Student: The target is cellular retinoic acid-binding protein 1.

Target sequence: MPNFAGNWKMRKSENFDELLKALGVNAMLRKVAVAAASNPQVEIRQDGDQFYIKTSTSVRTTEINFHIGEEFDEETVDGRKCKSLATWESENKIHCQQTLVDGDGPKTYWTRELNGDELTLTFGADDVVCTRVYVRE

Starting minibinder: QPKNMTRKELLKLLLKEFAKTLPGYSKEEVDEVINNGDEKAIRRALRKYGKPFEKALDTLERILAF

Here is the predicted structure of the unmutated complex.
């Protein structure tokens, strides 16, 4: 059984600007977002297929609680309300498909993959993928 | 260790970008608020831009918390 539990700190982020562009975030906001140099802190608690994930910055905290295989309410990276469904893609990788509750937009998903003390988070919007690597504290 | 950007620093970046794009402040006025103002003063200056500012800030806080 993989162990995602712990406190995680971001080490690397790739393609964030392109993800925001794919989500329709305007150029001025993208410039500010990239310049802000966010370094989120992540706390994960896991009990079997039940997960709690808390992501914190100095300006906002988000929390999700979910069970693998059961739909839950979430927001996309850019704040659109969606229904999320997390499933095991492999022994150590969770894939979460997101379906917008209202309106149109790019198709989004995320993955979280555990390899030892590295947690690789991907966010997809249509064909664009942003990758973030976290390390256990 | 890298430090997360504070709310004040985020508001400074926003004011710089809004002032470049929209009329309302001279360069000297922006520099004064950025260099000497507290968070409340910077937010007050940004409120001149109205709803576009409020929406921009909410969007930024969401995307930065990811």

All structures and binding outcomes here are computed predictions, not measurements.

What happens with D58Y, where the binder's aspartate forms a salt bridge with target R60?

Tutor: The variant is level by the score, so the starting design remains the incumbent, our best so far. Tyrosine lies against target R60 and hydrogen-bonds to E75, which may offset the lost charge pair.

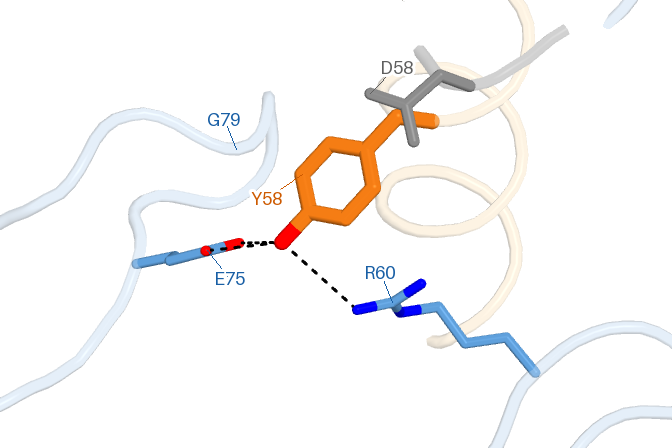
D58Y near target R60, E75 and G79, with the old side chain gray, the new one orange and target residues blue. The close-ups each come from a single predicted structure, whose polar contacts are dashed; only those that persist from model to model count as bonds in the text.

Student: What about K3P+D38T, at loop positions with no steady hold on the target?

Tutor: Predicted binding is essentially unchanged, and neither swap is kept. The new residues also make no lasting contact, probably why they matter so little.

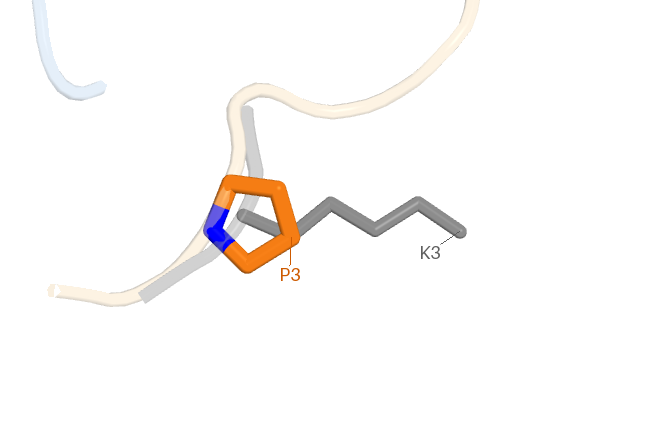
K3P, with no target residue close enough to draw.

Student: In N4I+R7D+F18Y+A56I, binder N4 and R7 start out hydrogen-bonded to the backbones of target N39 and V59. F18 meets target M28, and A56 grazes target L29.

Tutor: This is predicted to impair binding, so the incumbent stays. Y18 keeps target M28 and I56 settles against target L29, but both hydrogen bonds vanish. Their loss is a plausible cause, though no swap is isolated.

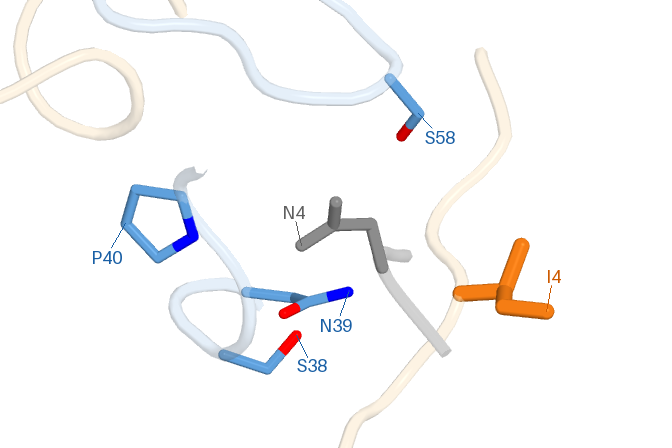
N4I beside target S38, N39, P40 and S58.

Student: And Q1M+M5P? Binder Q1 brushes target K9, while M5 touches target A36 and bonds through its backbone to target S58.

Tutor: It ties with the incumbent and is set aside. M1 finds no steady partner, while P5 preserves both interactions, suggesting that position 5 does not need a long side chain.

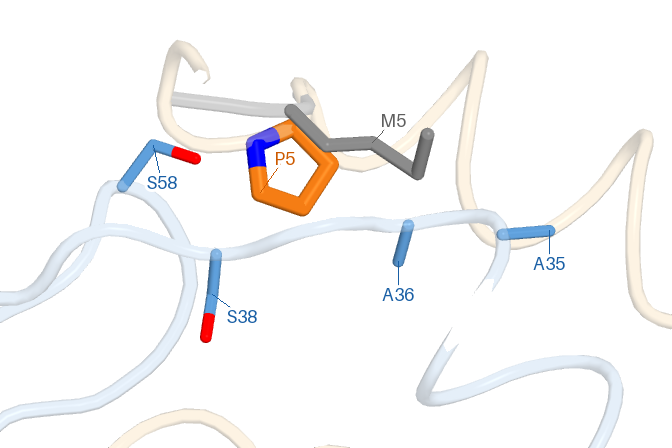
M5P near target A35, A36, S38 and S58.

Student: Q1F+A65V replaces the same glutamine, plus an alanine resting on target R60. How does it fare?

Tutor: It is superior by the score and becomes the incumbent. F1 lies across target M10, R11, K12 and N39, and V65 reaches target T55, S56 and T57 as well as R60. Added packing probably helps, but neither swap can take the credit alone.

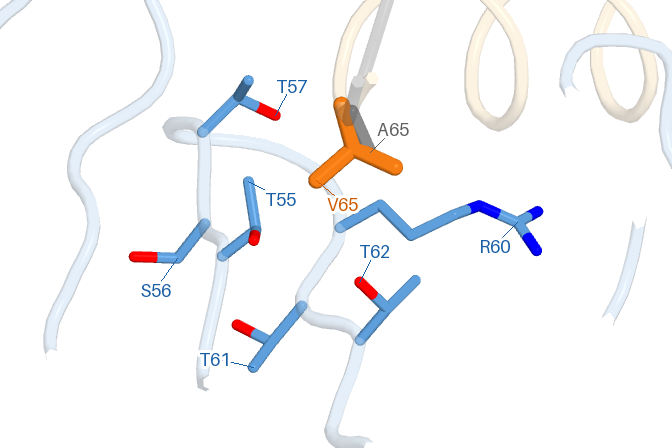
A65V among target T55, S56, T57 and R60.

Student: What does I63R do? That isoleucine sits against target F16, L20 and V25.

Tutor: It is predicted to impair binding severely and is dropped. The binder cannot be placed with confidence, so its new contacts are unknown. A charged side chain probably suits this nonpolar patch poorly.

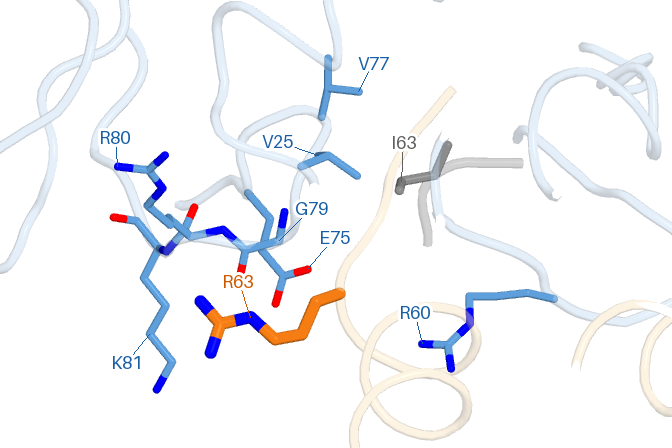
I63R, laid onto the earlier design's pose, near target V25, R60, E75 and V77.

Student: Take K3G+N4F+E17V+E61L. Binder K3 grazes target N39, N4 bonds to its backbone, and E17 and E61 form salt bridges with target K31 and R60.

Tutor: That variant is far inferior by the score, leaving the incumbent in place. V17 and L61 retain some nonpolar contact, but both salt bridges and the hydrogen bond go, and binder F1 leaves target M10, R11 and K12. Any of these losses could contribute.

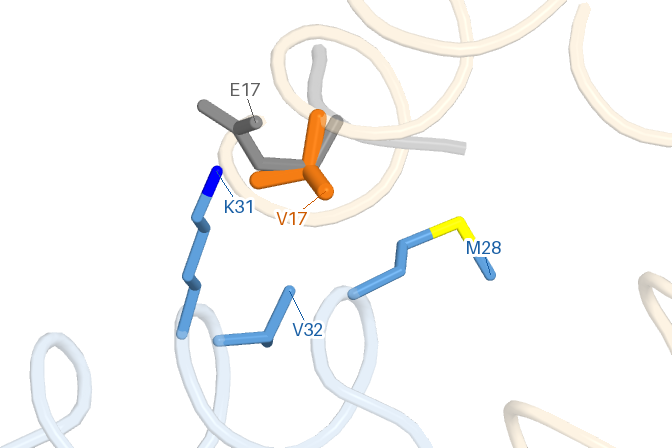
E17V beside target M28, K31 and V32.

Student: How about I63W, again at the isoleucine facing target F16, L20 and V25?

Tutor: Predicted binding is greatly impaired, so isoleucine stays. Tryptophan keeps those neighbors and adds target V77 and D78, while contacts with target K12, M28 and A36 slip elsewhere. Its bulk may shift the binder. Both replacements are larger than isoleucine, so size may matter alongside polarity.

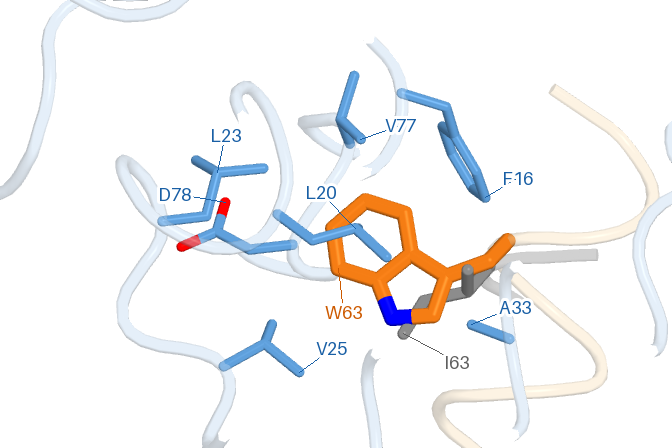
I63W among target F16, L20, V25, V77 and D78.

Student: F66M changes the binder's terminal residue, which touches target T76, V77 and F123 and bonds through its backbone to R132. What follows?

Tutor: The swap is predicted to improve binding and is carried forward. Methionine keeps that bond and nestles among target F16, L19, V77, F123, C130 and R132. A flexible chain probably fits this largely nonpolar pocket better than a rigid ring.

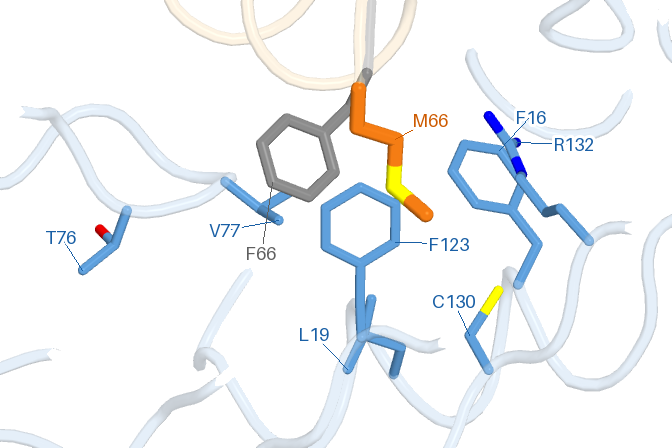
F66M among target F16, L19, V77, F123, C130 and R132.

Student: And F1W+L13F+A56I+M66L? Binder F1 covers target M10 to K12 and N39, L13 meets target V32, A35 and A36, A56 touches target L29, and M66 occupies that pocket.

Tutor: By the score it is far inferior, and the incumbent holds. W1 gains contacts, but F13 loses target A36. L66 loses target L19 and C130, and its backbone bond moves from target R132 to Y134. Poorer pocket fit is one possible cause among these simultaneous changes.

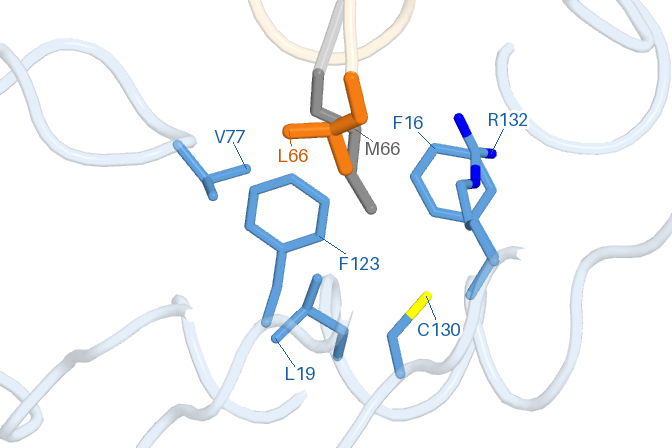
M66L among target F16, L19, V77, F123, C130 and R132.

Student: Consider K3P+M5V+F18M+R43E. Binder K3 grazes target N39, M5 contacts target A36 and S58, F18 meets target M28, and R43 has no steady partner.

Tutor: This one is superior by the score, so all four swaps enter the incumbent. The new residues make much the same contacts as the old, which leaves the gain unexplained.

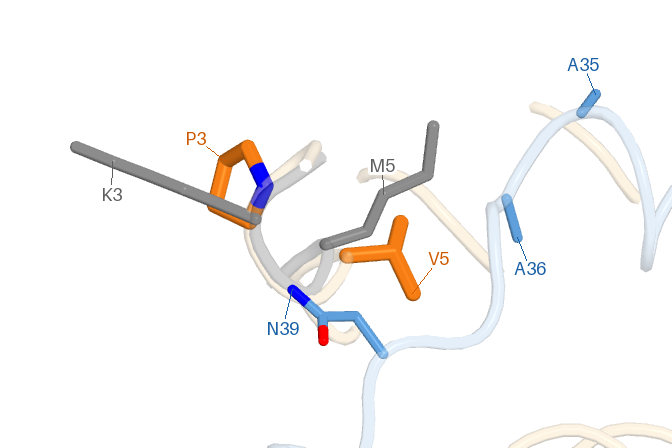
M5V and K3P near target A35, A36 and N39.

Student: What of F1M+V5P+R7M+K55E? Binder F1 still covers target M10 to K12 and N39, V5 contacts target A36 and S58, R7 leans on target V59, and K55 lacks a steady contact.

Tutor: The score hardly moves, and nothing is adopted. M1 keeps target M10 and R11, P5 shifts to target S38, and M7 still meets target V59. Position 7 appears not to require a positive charge.

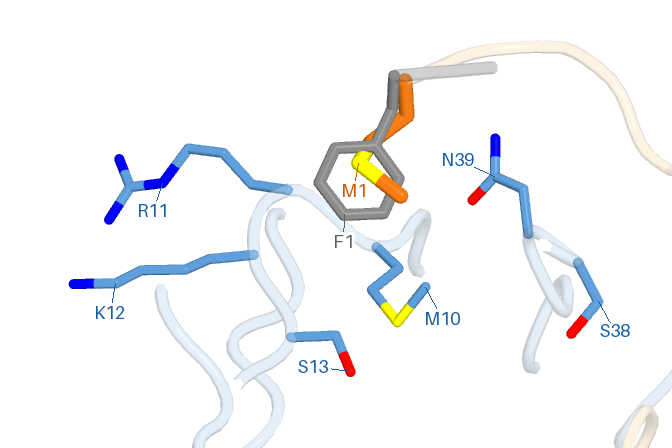
F1M near target M10, R11, K12 and N39.

Student: V65T alters the valine against target T55, S56, T57 and R60. What is predicted?

Tutor: Comparable binding, so valine stays. The similarly shaped threonine keeps those neighbors and hydrogen-bonds to target T57. That bond may only repay the cost of taking a hydroxyl out of water.

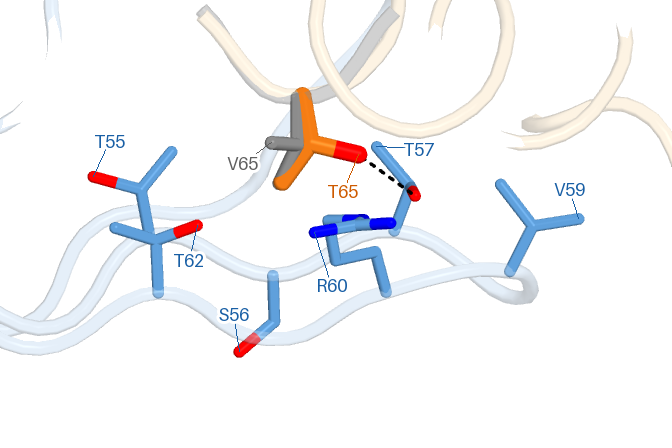
V65T among target T55, S56, T57 and R60.

Student: F1Y+T21I+K55E+L60V revisits F1 on the target's strand and the unengaged K55. Binder T21 skims target M28, and L60 meets target L29, V32 and A33.

Tutor: It scores about even, and the incumbent stands. Y1 loses target K12 and V60 loses target A33, while I21 rests on target M28. Small gains and losses may cancel.

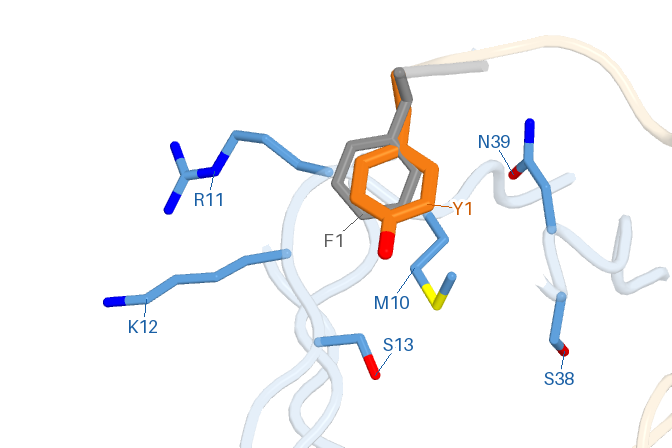
F1Y near target M10, R11, K12 and N39.

Student: What about F1H alone, replacing the ring on target M10, R11, K12 and N39?

Tutor: Predicted binding barely changes, and phenylalanine is retained. Histidine trades that whole patch for target K9, which suggests those contacts contribute little in this design.

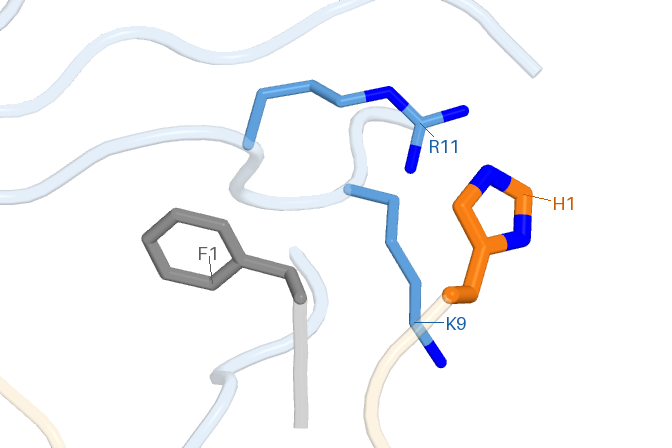
F1H near target K9 and R11, with the old binder laid onto the new pose.

Student: In F1Y+N4Y+L60G+L64A, F1 starts on that patch and N4 bonds to target N39. L60 meets target L29, V32 and A33, and L64 touches target A33 and A36 and bonds to S38.

Tutor: A large impairment of binding is predicted, so it is discarded. G60 only skims the target helix, A64 loses target A33 and S38, and Y4 lacks the hydrogen bond. Stripping away the leucines probably leaves gaps, though the swap at position 4 may share the blame.

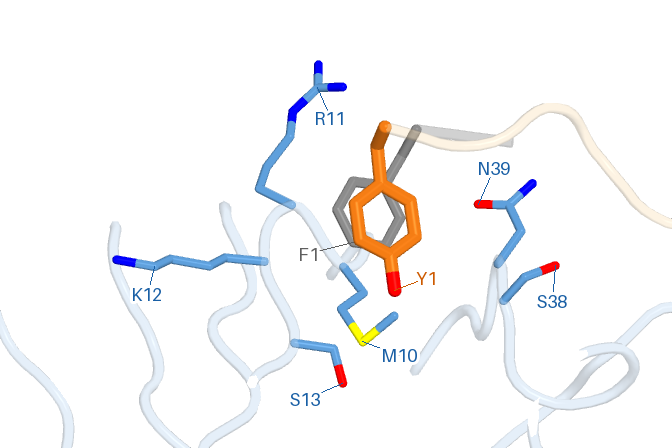
F1Y near target M10, R11, K12 and S38.

Student: And N4Y+R7I? Binder N4 touches target T57 besides bonding to N39, and R7 lies on target V59.

Tutor: The pair is inferior by the score and is not kept. I7 still meets target V59, while Y4 touches target N39 but loses the bond and target T57. Every variant replacing N4 fares worse, which implicates the asparagine, although none changes it alone.

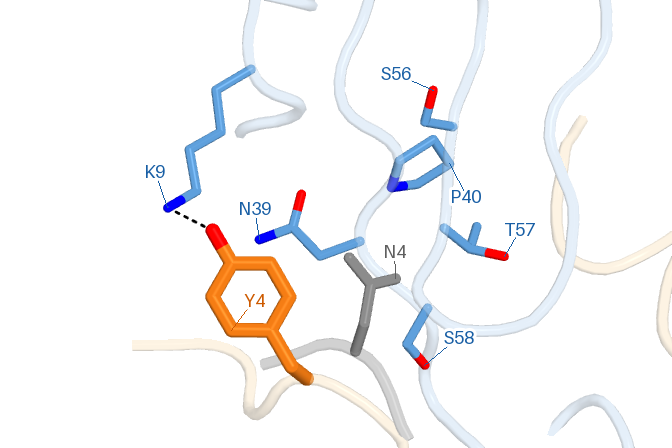
N4Y near target N39, P40, T57 and S58.

Student: V65A restores the original alanine where valine touches target T55, S56, T57 and R60. How does it compare?

Tutor: It is on a par by the score, so the incumbent remains. Alanine makes only glancing contacts, so valine's packing seems dispensable here. Since F1H is also neutral, the earlier gain from Q1F+A65V cannot be assigned to either side chain.

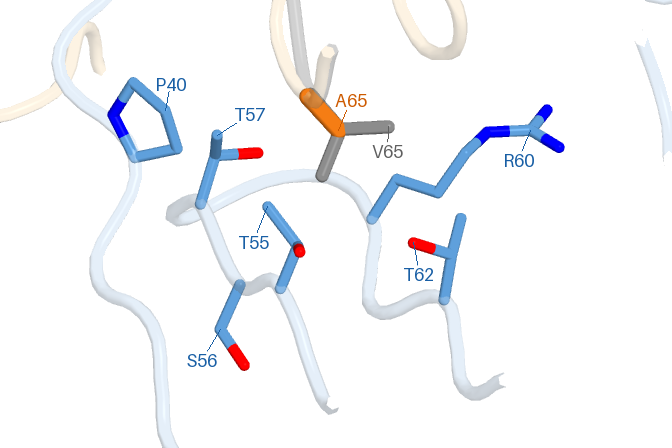
V65A among target T55, S56, T57 and R60.

Student: Which design is best overall?

Tutor: The incumbent carrying Q1F+K3P+M5V+F18M+R43E+A65V+F66M. It is far superior to the start by the score, and its interface is modeled with confidence.

Final sequence: FPPNVTRKELLKLLLKEMAKTLPGYSKEEVDEVINNGDEKAIERALRKYGKPFEKALDTLERILVM

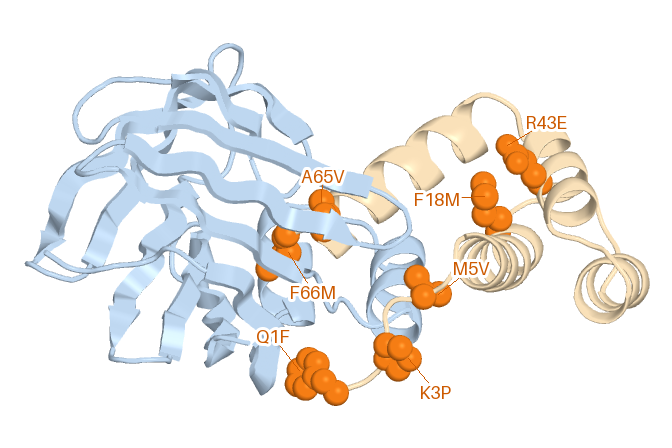
The final complex, with the target pale blue, the binder pale orange and side chains that differ from the start as orange spheres.

Student: So what does this target want from a binder?

Tutor: The predictions favor well-fitted nonpolar side chains near the binder's C-terminus. Single swaps give the clearest evidence: flexible methionine at 66, in the pocket lined by target F16, L19, F123 and C130, and compact isoleucine at 63, beside target L20.

Combined swaps give weaker support for leucines at 60 and 64 against the target helix around A33, though valine is tolerated at 60. They also point to asparagine at 4, bonding to the backbone of target N39, and glutamates at 17 and 61, pairing with target K31 and R60. Binder positions 1 and 5 accept several side chains, and 65 accepts alanine, valine or threonine.

The predictions argue against arginine or a bulky ring at 63, and against combinations that cut back both leucines or replace those polar partners with hydrophobic residues. Extra contacts alone do not ensure better predicted binding.